Biochemist: The target is a NadR/Ttd14 AAA domain-containing protein from Pseudobdellovibrionaceae, possibly just one domain of it: MSSVKRIVLTGAPSSGKSSVMAEIQKRQWPHVALVPESAVVLLSGGFPAPQHHDIEQIRSFQNVILTLQSHLEQVIARQNPAAKYLVLDRARLDGAGFWSLGVQDYLQQFQVSKSDEYSRYDQIIFLGLPTDEFFEGVNERRFHNFEQSQQSEKQLLEVWSGHPNFHFVPAERDFNVKVENVLSLIQQSMLSS

The starting design is a 63-residue minibinder: MTLIDLQLVDAAETFIVQEALKNGVEYDDGDLDDYLEEVGEIYHNGEKVSLDEFYQRFLEFMQ

A model of the two together, with the target as the first chain:
């Protein structure tokens, strides 16, 4: 049985990642299965949101994400035996991008290594944030401002930019161009395998 | 806002985006913002609720 290739979509909040995932689903590409974001599965499924001042709650949340992500990848691949590609809405290591004590502390605390985690994933597609002038149109109905998204982007880049198959997709004035750029990268990966 | 708070906010926004897209809103971020403002309806736990109400429930759940 050939192993499935794992393509990670990642980026800071407001990068458009969920819109890209939905477009891939709408396209119904053969041999592609989608893996939902573990944090979304947990929180929408009843896992209590950790309080930001309680490190033990945050540690529990991150541990469950790591475990759940591994099982989601395995179960979805098993349920979709025709799939040659999994497109993941974030991956096991994304939690390091949200760990307030920094990426190196996360790796130590959760006993994960970048090299081991990188070897799980065949391609990392990182969606860059829009510029300040673009962000205003998106930000009106969201909880966070652009500076907070930039903080998250910086740490997520520290997590993923060392991956040997890392691709940064910058913002575009026309969001549909960004979406098509991401889809083209995935399609090129599928043709090359 | 801390990085964990950003992760939680990102997850809530991602979920709502996913629910809006399932209800036929286009993936253009401008269209999504209009959908949130215009109040879409989705099913949550077998109940038909507005997207705005669902967003508030999800945020309260995360608090």
């Amino acid at each position: 049985m050939s192993s499935v290739k794992r393509i990670v979509l990642t980026g800071a909040p407001s990068s458009g990642k969920s819109s890209v995932m939905a477009e891939i689903q709408k396209r119904q590409w053969p041999h592609v299965a989608l893996v939902p974001e573990s944090a979304v599965v947990l929180l929408s499924g009843g896992f209590p949101a950790p309080q930001h001042h309680d490190i033990e709650q945050i540690r529990s949340f991150q541990n469950v994400i790591l475990t759940l992500q591994s099982h989601l990848e395995q179960v979805i691949a098993r349920q979709n035996p025709a799939a040659k590609y999994l497109v993941l809405d974030r991956a096991r290591l994304d939690g390091a991008g949200f760990w307030s004590l920094g990426v190196q502390d996360y790796l130590q605390q959760f006993q994960v290594s970048k090299s081991d985690e990188y070897s799980r994933y065949d391609q990392i597609i990182f969606l860059g944030l829009p510029t300040d002038e673009f962000f205003e149109g998106v930000n009106e109905r969201r909880f966070h401002n652009f500076e907070q998204s930039q903080q998250s982007e910086k740490q997520l880049l520290e997590v993923w930019s060392g991956h040997p198959n890392f691709h940064f997709v910058p913002a575009e004035r026309d969001f549909n161009v960004k979406v098509e750029n991401v889809l083209s990268l995935i399609q090129q990966s599928m043709l090359s395998s | 806002m801390t990085l964990i708070d950003l992760q939680l906010v990102d997850a809530a926004e991602t979920f709502i985006v996913q629910e809006a897209l399932k209800n036929g809103v286009e993936y253009d971020d401008g269209d999504l913002d209009d959908y949130l403002e215009e109040v879409g309806e989705i099913y949550h736990n077998g109940e038909k609720v507005s997207l705005d109400e669902f967003y508030q429930r999800f945020l309260e759940f995360m608090q």

Where does it sit?

Structural biologist: The binder has three helices, and the first makes most of the contacts. It lies along nonpolar target residues such as Val40, Leu43, Pro50, Phe61 and Phe98, while binder Asp10 forms a salt bridge with target Arg90. All the structures and binding effects we discuss are computed, and none is measured.

Biochemist: Would mutating the binder's Gly30 to Glu, Asp52 to Glu and Gln56 to Arg hurt how it sticks?

Structural biologist: No, it's predicted to help greatly, and this becomes the best design so far. None of the three positions holds a steady target contact, before or after. The binder shifts, with its Leu6 gaining target Phe98 and its Leu21 gaining target Gln25, while a few other contacts go. Replacing a flexible glycine may steady helix 2, but the contacts don't reveal which mutation matters.

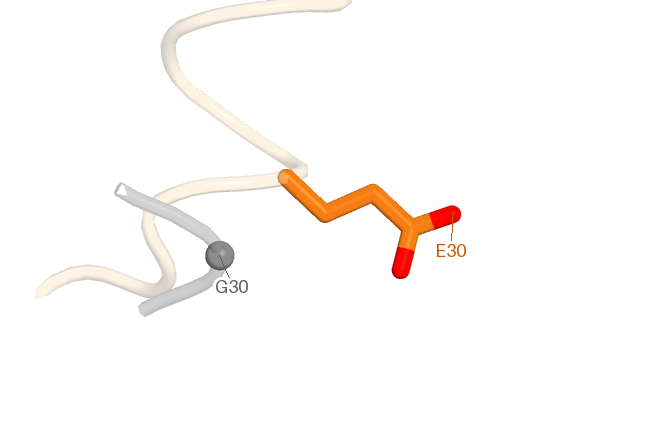
Gly30 to Glu, with no target residue near enough to draw; close-ups show old side chains in gray, new ones in orange and target residues in blue. These views use one predicted model apiece and draw its polar contacts as dashes; the description keeps to bonds found in a majority of the models.

Biochemist: Building on that, how do Leu36 to Tyr and Val39 to Leu change binding?

Structural biologist: They leave predicted binding about as it is, so neither is kept. Both sit in helix 2 and start without steady target contacts. The tyrosine only grazes target Pro13 and Ser14, and the leucine finds no partner, so the extra bulk seems to add little.

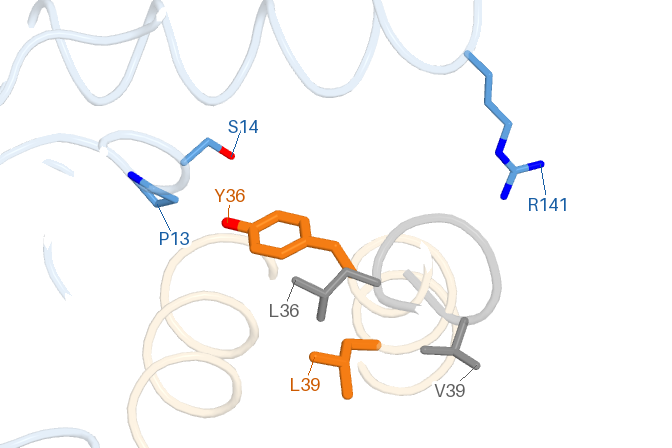
Leu36 to Tyr and Val39 to Leu, with target Pro13, Ser14 and Arg141.

Biochemist: Should I worry that Leu21 to Phe with Tyr43 to Lys might wreck binding?

Structural biologist: Yes, binding is predicted to worsen sharply. In helix 1, Leu21 rests against target Ala22, Gln25 and Lys26, and the phenylalanine loses Ala22. In helix 2, the lysine gives up the tyrosine's faint contact with target Pro50 and Gln51. A rigid ring may fit poorly at 21, or the tyrosine may matter more than its contacts suggest.

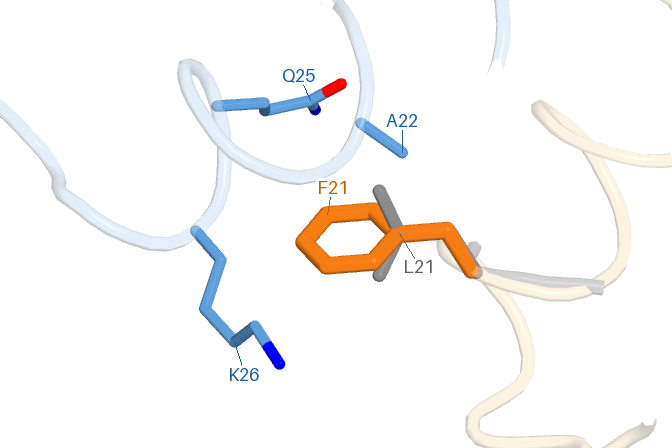
Leu21 to Phe, with target Ala22, Gln25 and Lys26.

Biochemist: I need something at least as good as the best design so far. Does Glu19 to Gln with Lys48 to Gln clear that bar?

Structural biologist: Yes, it surpasses it in the predictions, and both mutations carry forward. Position 19 has no steady target contact either way. In the binder's loop, Lys48 only brushes target Ala49, whereas Gln48 packs against target Pro48 and Ala49 and hydrogen bonds to the Ala49 backbone. A neutral amide suits an exposed backbone, so this is a plausible cause, though it isn't isolated. Binder Leu51 also gains target Val40.

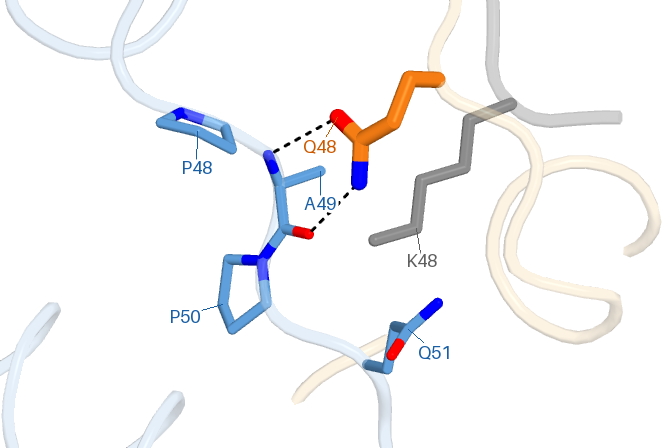
Lys48 to Gln, with target Pro48, Ala49, Pro50 and Gln51.

Biochemist: Would Leu8 to Met and Phe15 to Thr weaken that new design's hold?

Structural biologist: Yes, they're predicted to hurt. Both lie in helix 1. Methionine keeps the leucine's target partners, Leu43, Ala49, Pro50 and Phe61. But where Phe15 covers target Val40 and Ser44, the small threonine hardly reaches Val40. That lost nonpolar cover is the likelier cause.

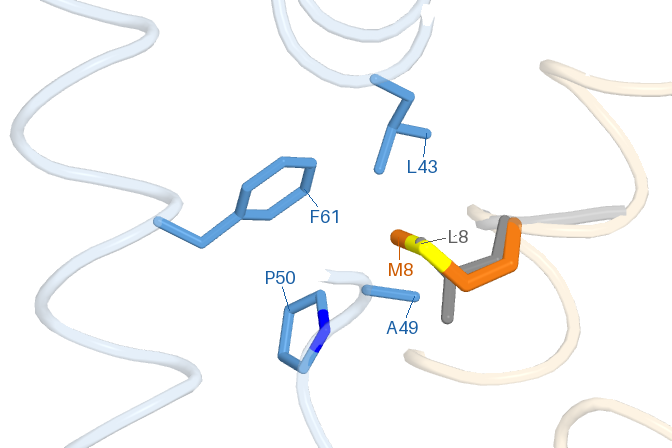
Leu8 to Met, with target Leu43, Ala49, Pro50 and Phe61.

Biochemist: Briefly, what do Asp34 to Glu and His44 to Tyr do?

Structural biologist: Modelled binding stays much the same. Position 34 has no steady target contact with either acid. At the end of helix 2, both histidine and tyrosine lean on target His52 and make a backbone hydrogen bond to it. That bond needs no particular side chain, which may explain the tolerance.

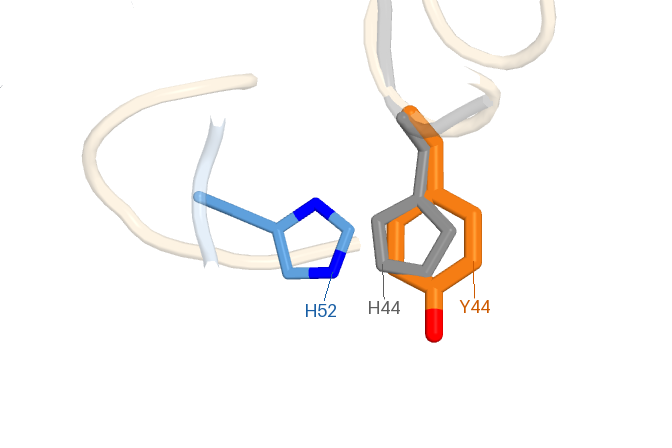
His44 to Tyr, with target His52.

Biochemist: I'm uneasy about Glu13 to Gln, Glu30 to Val and Leu51 to Ile. Should I be?

Structural biologist: Yes, binding is expected to weaken. Gln13 keeps the hydrogen bond to target Ser18, and Val30 still has no steady partner. In helix 3, isoleucine retains target Leu43 and Ser44 but loses Val40, and binder Thr14 loses its hydrogen bond to target Glu37. Valine and isoleucine branch close to the backbone and suit helices less well, which could contribute.

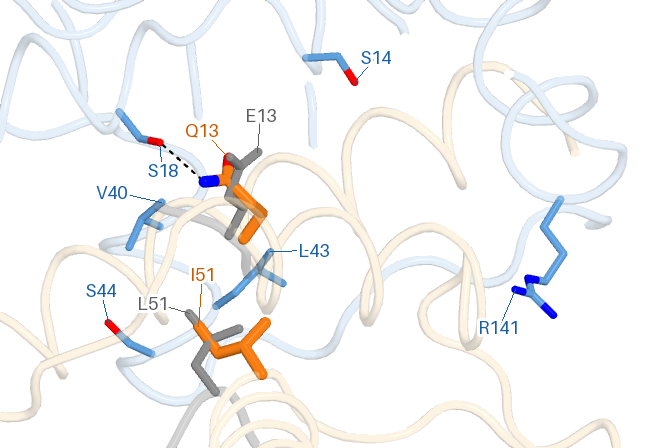
Leu51 to Ile and Glu13 to Gln, with target Ser14, Ser18, Val40, Leu43, Ser44 and Arg141.

Biochemist: Does a mutant with Asp29 to Gln, His44 to Tyr and Gly46 to Ser measure up to the best design so far?

Structural biologist: Yes, it's a predicted match, though it doesn't replace it. Gln29 grazes target Ser19, Tyr44 again preserves the contacts with target His52, and Ser46 in the loop settles against target Gln51, which the glycine only skims. Binder Glu13 loses its bond to target Ser18. These small changes seem to net nothing.

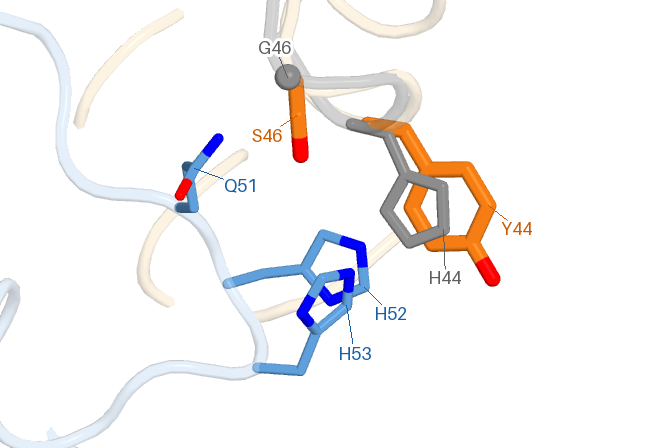
His44 to Tyr and Gly46 to Ser, with target Gln51, His52 and His53.

Biochemist: Would changing the binder's Glu30 to Asp and Glu37 to Ser cost anything?

Structural biologist: No, there's likely no real effect on computed binding. Neither helix 2 glutamate holds the target steadily, nor does the aspartate, and the serine just brushes target Asn145. There is apparently little here to lose.

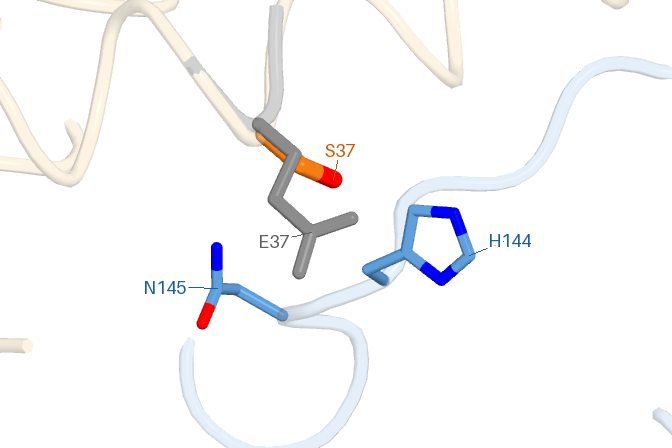
Binder Glu37 to Ser, with target His144 and Asn145.

Biochemist: What's the effect of Leu6 to Asp, Leu32 to Ile and Asp33 to Asn?

Structural biologist: They erode predicted binding. Leu6, in helix 1, packs against target Pro13, Phe98 and Gln148. Aspartate keeps those neighbours and adds a hydrogen bond to target Ser152, but putting a charge against nonpolar rings probably costs more than that returns. Position 32 still has no steady contact, and 33 still only skims target Arg142.

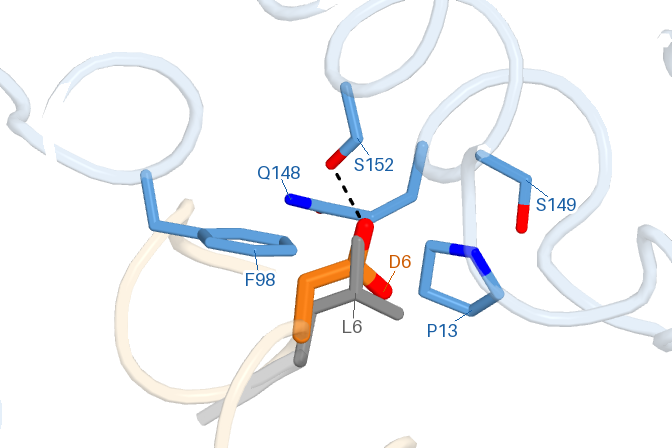
Leu6 to Asp, with target Pro13, Phe98, Gln148, Ser149 and Ser152.

Biochemist: Is there reason to fear Ile4 to Tyr, Glu30 to Trp and Leu51 to Tyr?

Structural biologist: Yes, the predicted loss is large. Ile4, early in helix 1, nestles among target Pro50, His52, Ile58 and Phe61. Tyrosine hydrogen bonds to the Pro50 backbone but loses His52, and binder Leu8 comes away from target Ala49 and Pro50. Trp30 gains target Arg142, while Tyr51 loses target Val40. The big rings may disturb the neighbouring packing, though I can't blame one alone.

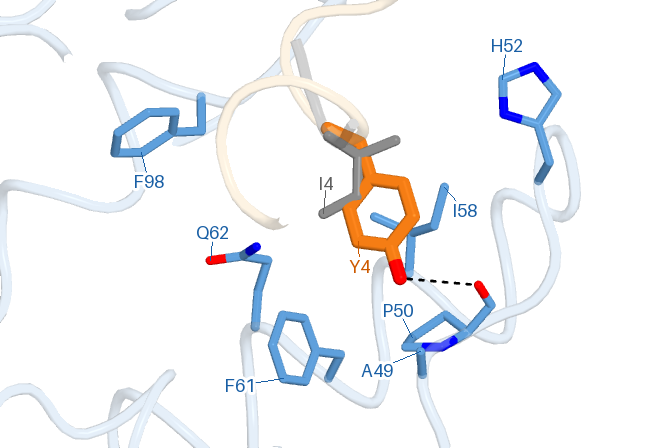
Ile4 to Tyr, with target Ala49, Pro50, His52, Ile58, Phe61, Gln62 and Phe98.

Biochemist: Is the mutant with Met1 to Gln, Asp5 to Glu and Asp10 to Leu at least as good as the best design so far?

Structural biologist: No, it's predicted to fall far short. It can't be placed on the target reliably, so its contacts are unknown. Beforehand, Met1 touches target Asn145, Asp5 grazes target His52, and Asp10 lies against target Pro13 and pairs with target Arg90, despite the like charge of target Glu37 nearby. Leucine cannot form that salt bridge, which makes it my main suspect.

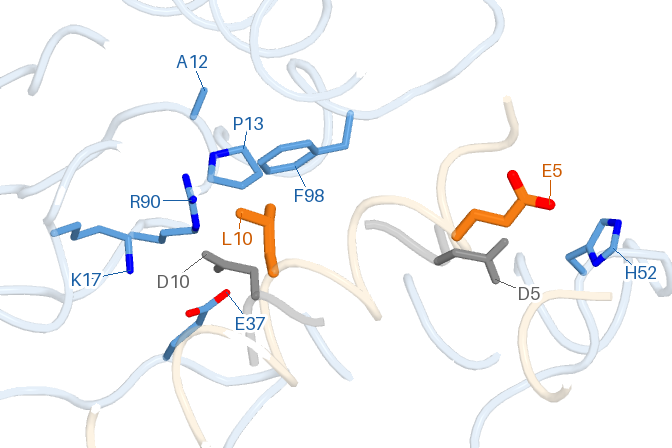
Asp10 to Leu and Asp5 to Glu, with target Ala12, Pro13, Lys17, Glu37, His52, Arg90 and Phe98.

Biochemist: Would Leu3 to Tyr with Ile4 to Asp harm binding?

Structural biologist: Yes, it's expected to. At the start of helix 1, Leu3 lies against target Phe98, Gln151 and Ser152. Tyrosine keeps those, adds further neighbours and hydrogen bonds to the backbone of target Gly97. Asp4 bonds to target Ser100 but abandons target Pro50 and Phe61. The new polar bonds probably don't repay that lost hydrophobic packing.

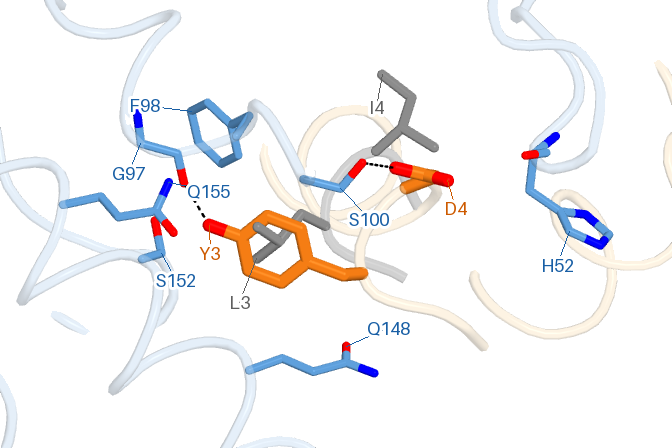
Leu3 to Tyr and Ile4 to Asp, with target His52, Gly97, Phe98, Ser100, Gln148, Ser152 and Gln155.

Biochemist: How does binding respond to Leu3 to Arg, Ala11 to Leu and Phe15 to Gln?

Structural biologist: It drops steeply in the predictions. Arg3 hydrogen bonds to target Gln155 and the Gly97 backbone but leaves Gln151 and Ser152. Ala11 sits against target Ala39 and Val40; leucine also reaches target Glu37 and Leu43, perhaps crowding the helix, since binder Leu8 loses Leu43 and Thr14 loses its bond to Glu37. Gln15 scarcely touches target Val40 and Ser44, much like the earlier threonine. Any of the three could contribute.

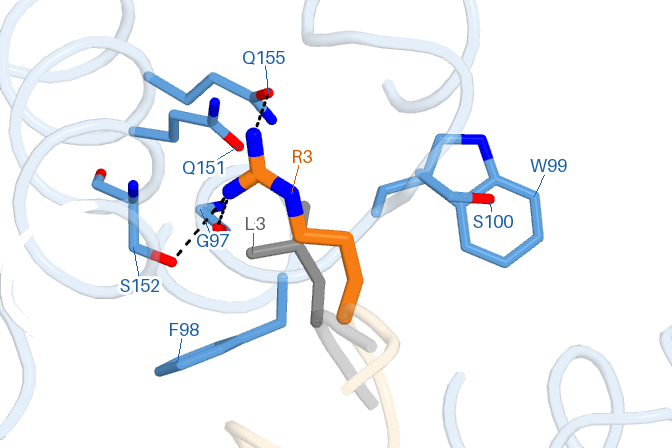
Leu3 to Arg, with target Gly97, Phe98, Trp99, Ser100, Gln151, Ser152 and Gln155.

Biochemist: Could Leu21 to Ile with Asp34 to Ser spoil things?

Structural biologist: No, the pair seems to leave modelled binding alone. Isoleucine loses target Gln25 but keeps Ala22 and Lys26, and position 34 remains without a steady partner. Since the phenylalanine tried earlier loses Ala22, a compact aliphatic side chain may fit this spot better.

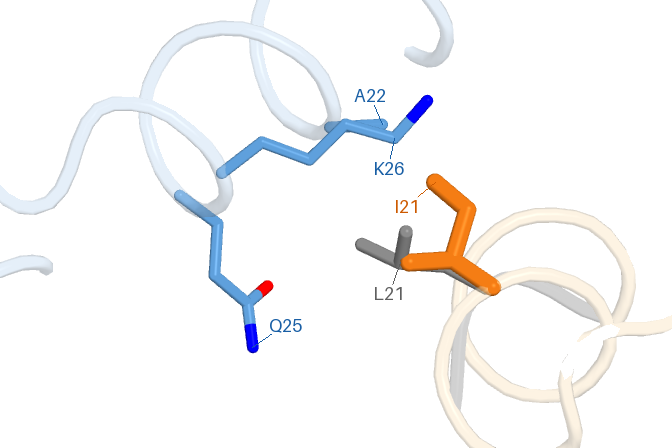
Leu21 to Ile, with target Ala22, Gln25 and Lys26.

Biochemist: Does Ile4 to Leu with Glu30 to Asp keep pace with the best design so far?

Structural biologist: Yes, it's predicted to draw level, so the best is unchanged. Leucine keeps target Pro50, His52 and Ile58 and trades Phe61 for Gln51, so similar size and greasiness seem sufficient. Asp30 forms a salt bridge with target Arg142 here, without evident benefit.

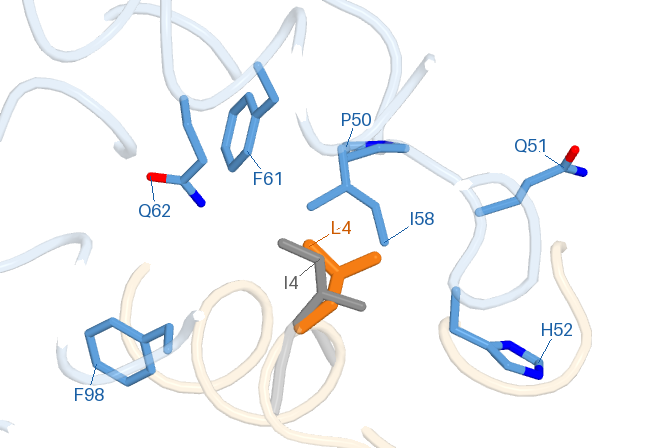
Ile4 to Leu, with target Pro50, Gln51, His52, Ile58, Phe61, Gln62 and Phe98.

Biochemist: Would Leu3 to His, Gln18 to His and Tyr43 to Arg loosen the binder's grip?

Structural biologist: Yes, they're predicted to hurt badly. His3 keeps target Phe98 but swaps Gln151 and Ser152 for Trp99 and Ser100. Position 18 touches the target only faintly either way. Arg43 trades the tyrosine's packing on target Ala49 for a hydrogen bond to the Pro50 backbone, and neighbouring binder His44 lets go of target His52. Both mutants with a positive charge at 43 fare badly, though each carries other changes.

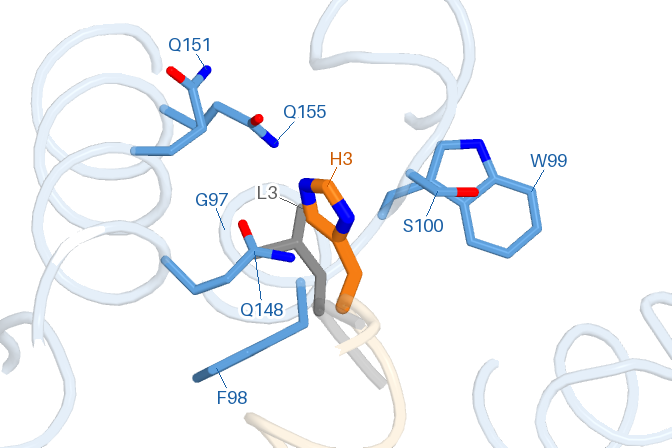
Leu3 to His, with target Gly97, Phe98, Trp99, Ser100, Gln148, Gln151 and Gln155.

Biochemist: So which design is best overall?

Structural biologist: The one carrying Glu19 to Gln, Gly30 to Glu, Lys48 to Gln, Asp52 to Glu and Gln56 to Arg. It is predicted to bind far better than the start, with a confidently modelled interface: MTLIDLQLVDAAETFIVQQALKNGVEYDDEDLDDYLEEVGEIYHNGEQVSLEEFYRRFLEFMQ

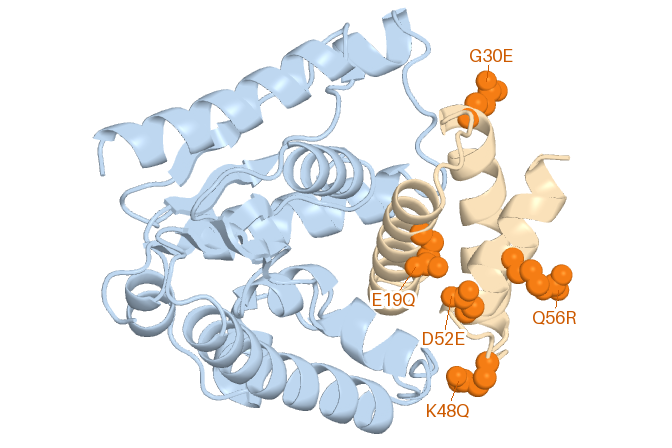
The final complex, with the target in pale blue, the binder in pale orange and side chains that differ from the start as orange spheres.

Biochemist: And what does this target want from a binder?

Structural biologist: The predictions favor a largely nonpolar face on helix 1, though grouped mutations make each position's role an inference. That means binder Leu3 and Leu6 against target Phe98, isoleucine or leucine at 4 and Leu8 around target Pro50, a small Ala11 and an aromatic Phe15 over target Val40, and leucine or isoleucine at 21. Among that packing, the favored designs keep binder Asp10 paired with target Arg90, and binder Gln7 and Thr14 bonded to target Gln62 and Glu37.

Beyond helix 1, they favor Tyr43 and Gln48 against target Ala49, Leu51 against target Val40, and an acid at binder position 30, while 34, 37 and 44 tolerate the changes tried. They argue against polar or charged replacements on the nonpolar face, added bulk at 4, 11, 21 or 51, a positive charge at 43, and giving up packing for an extra hydrogen bond.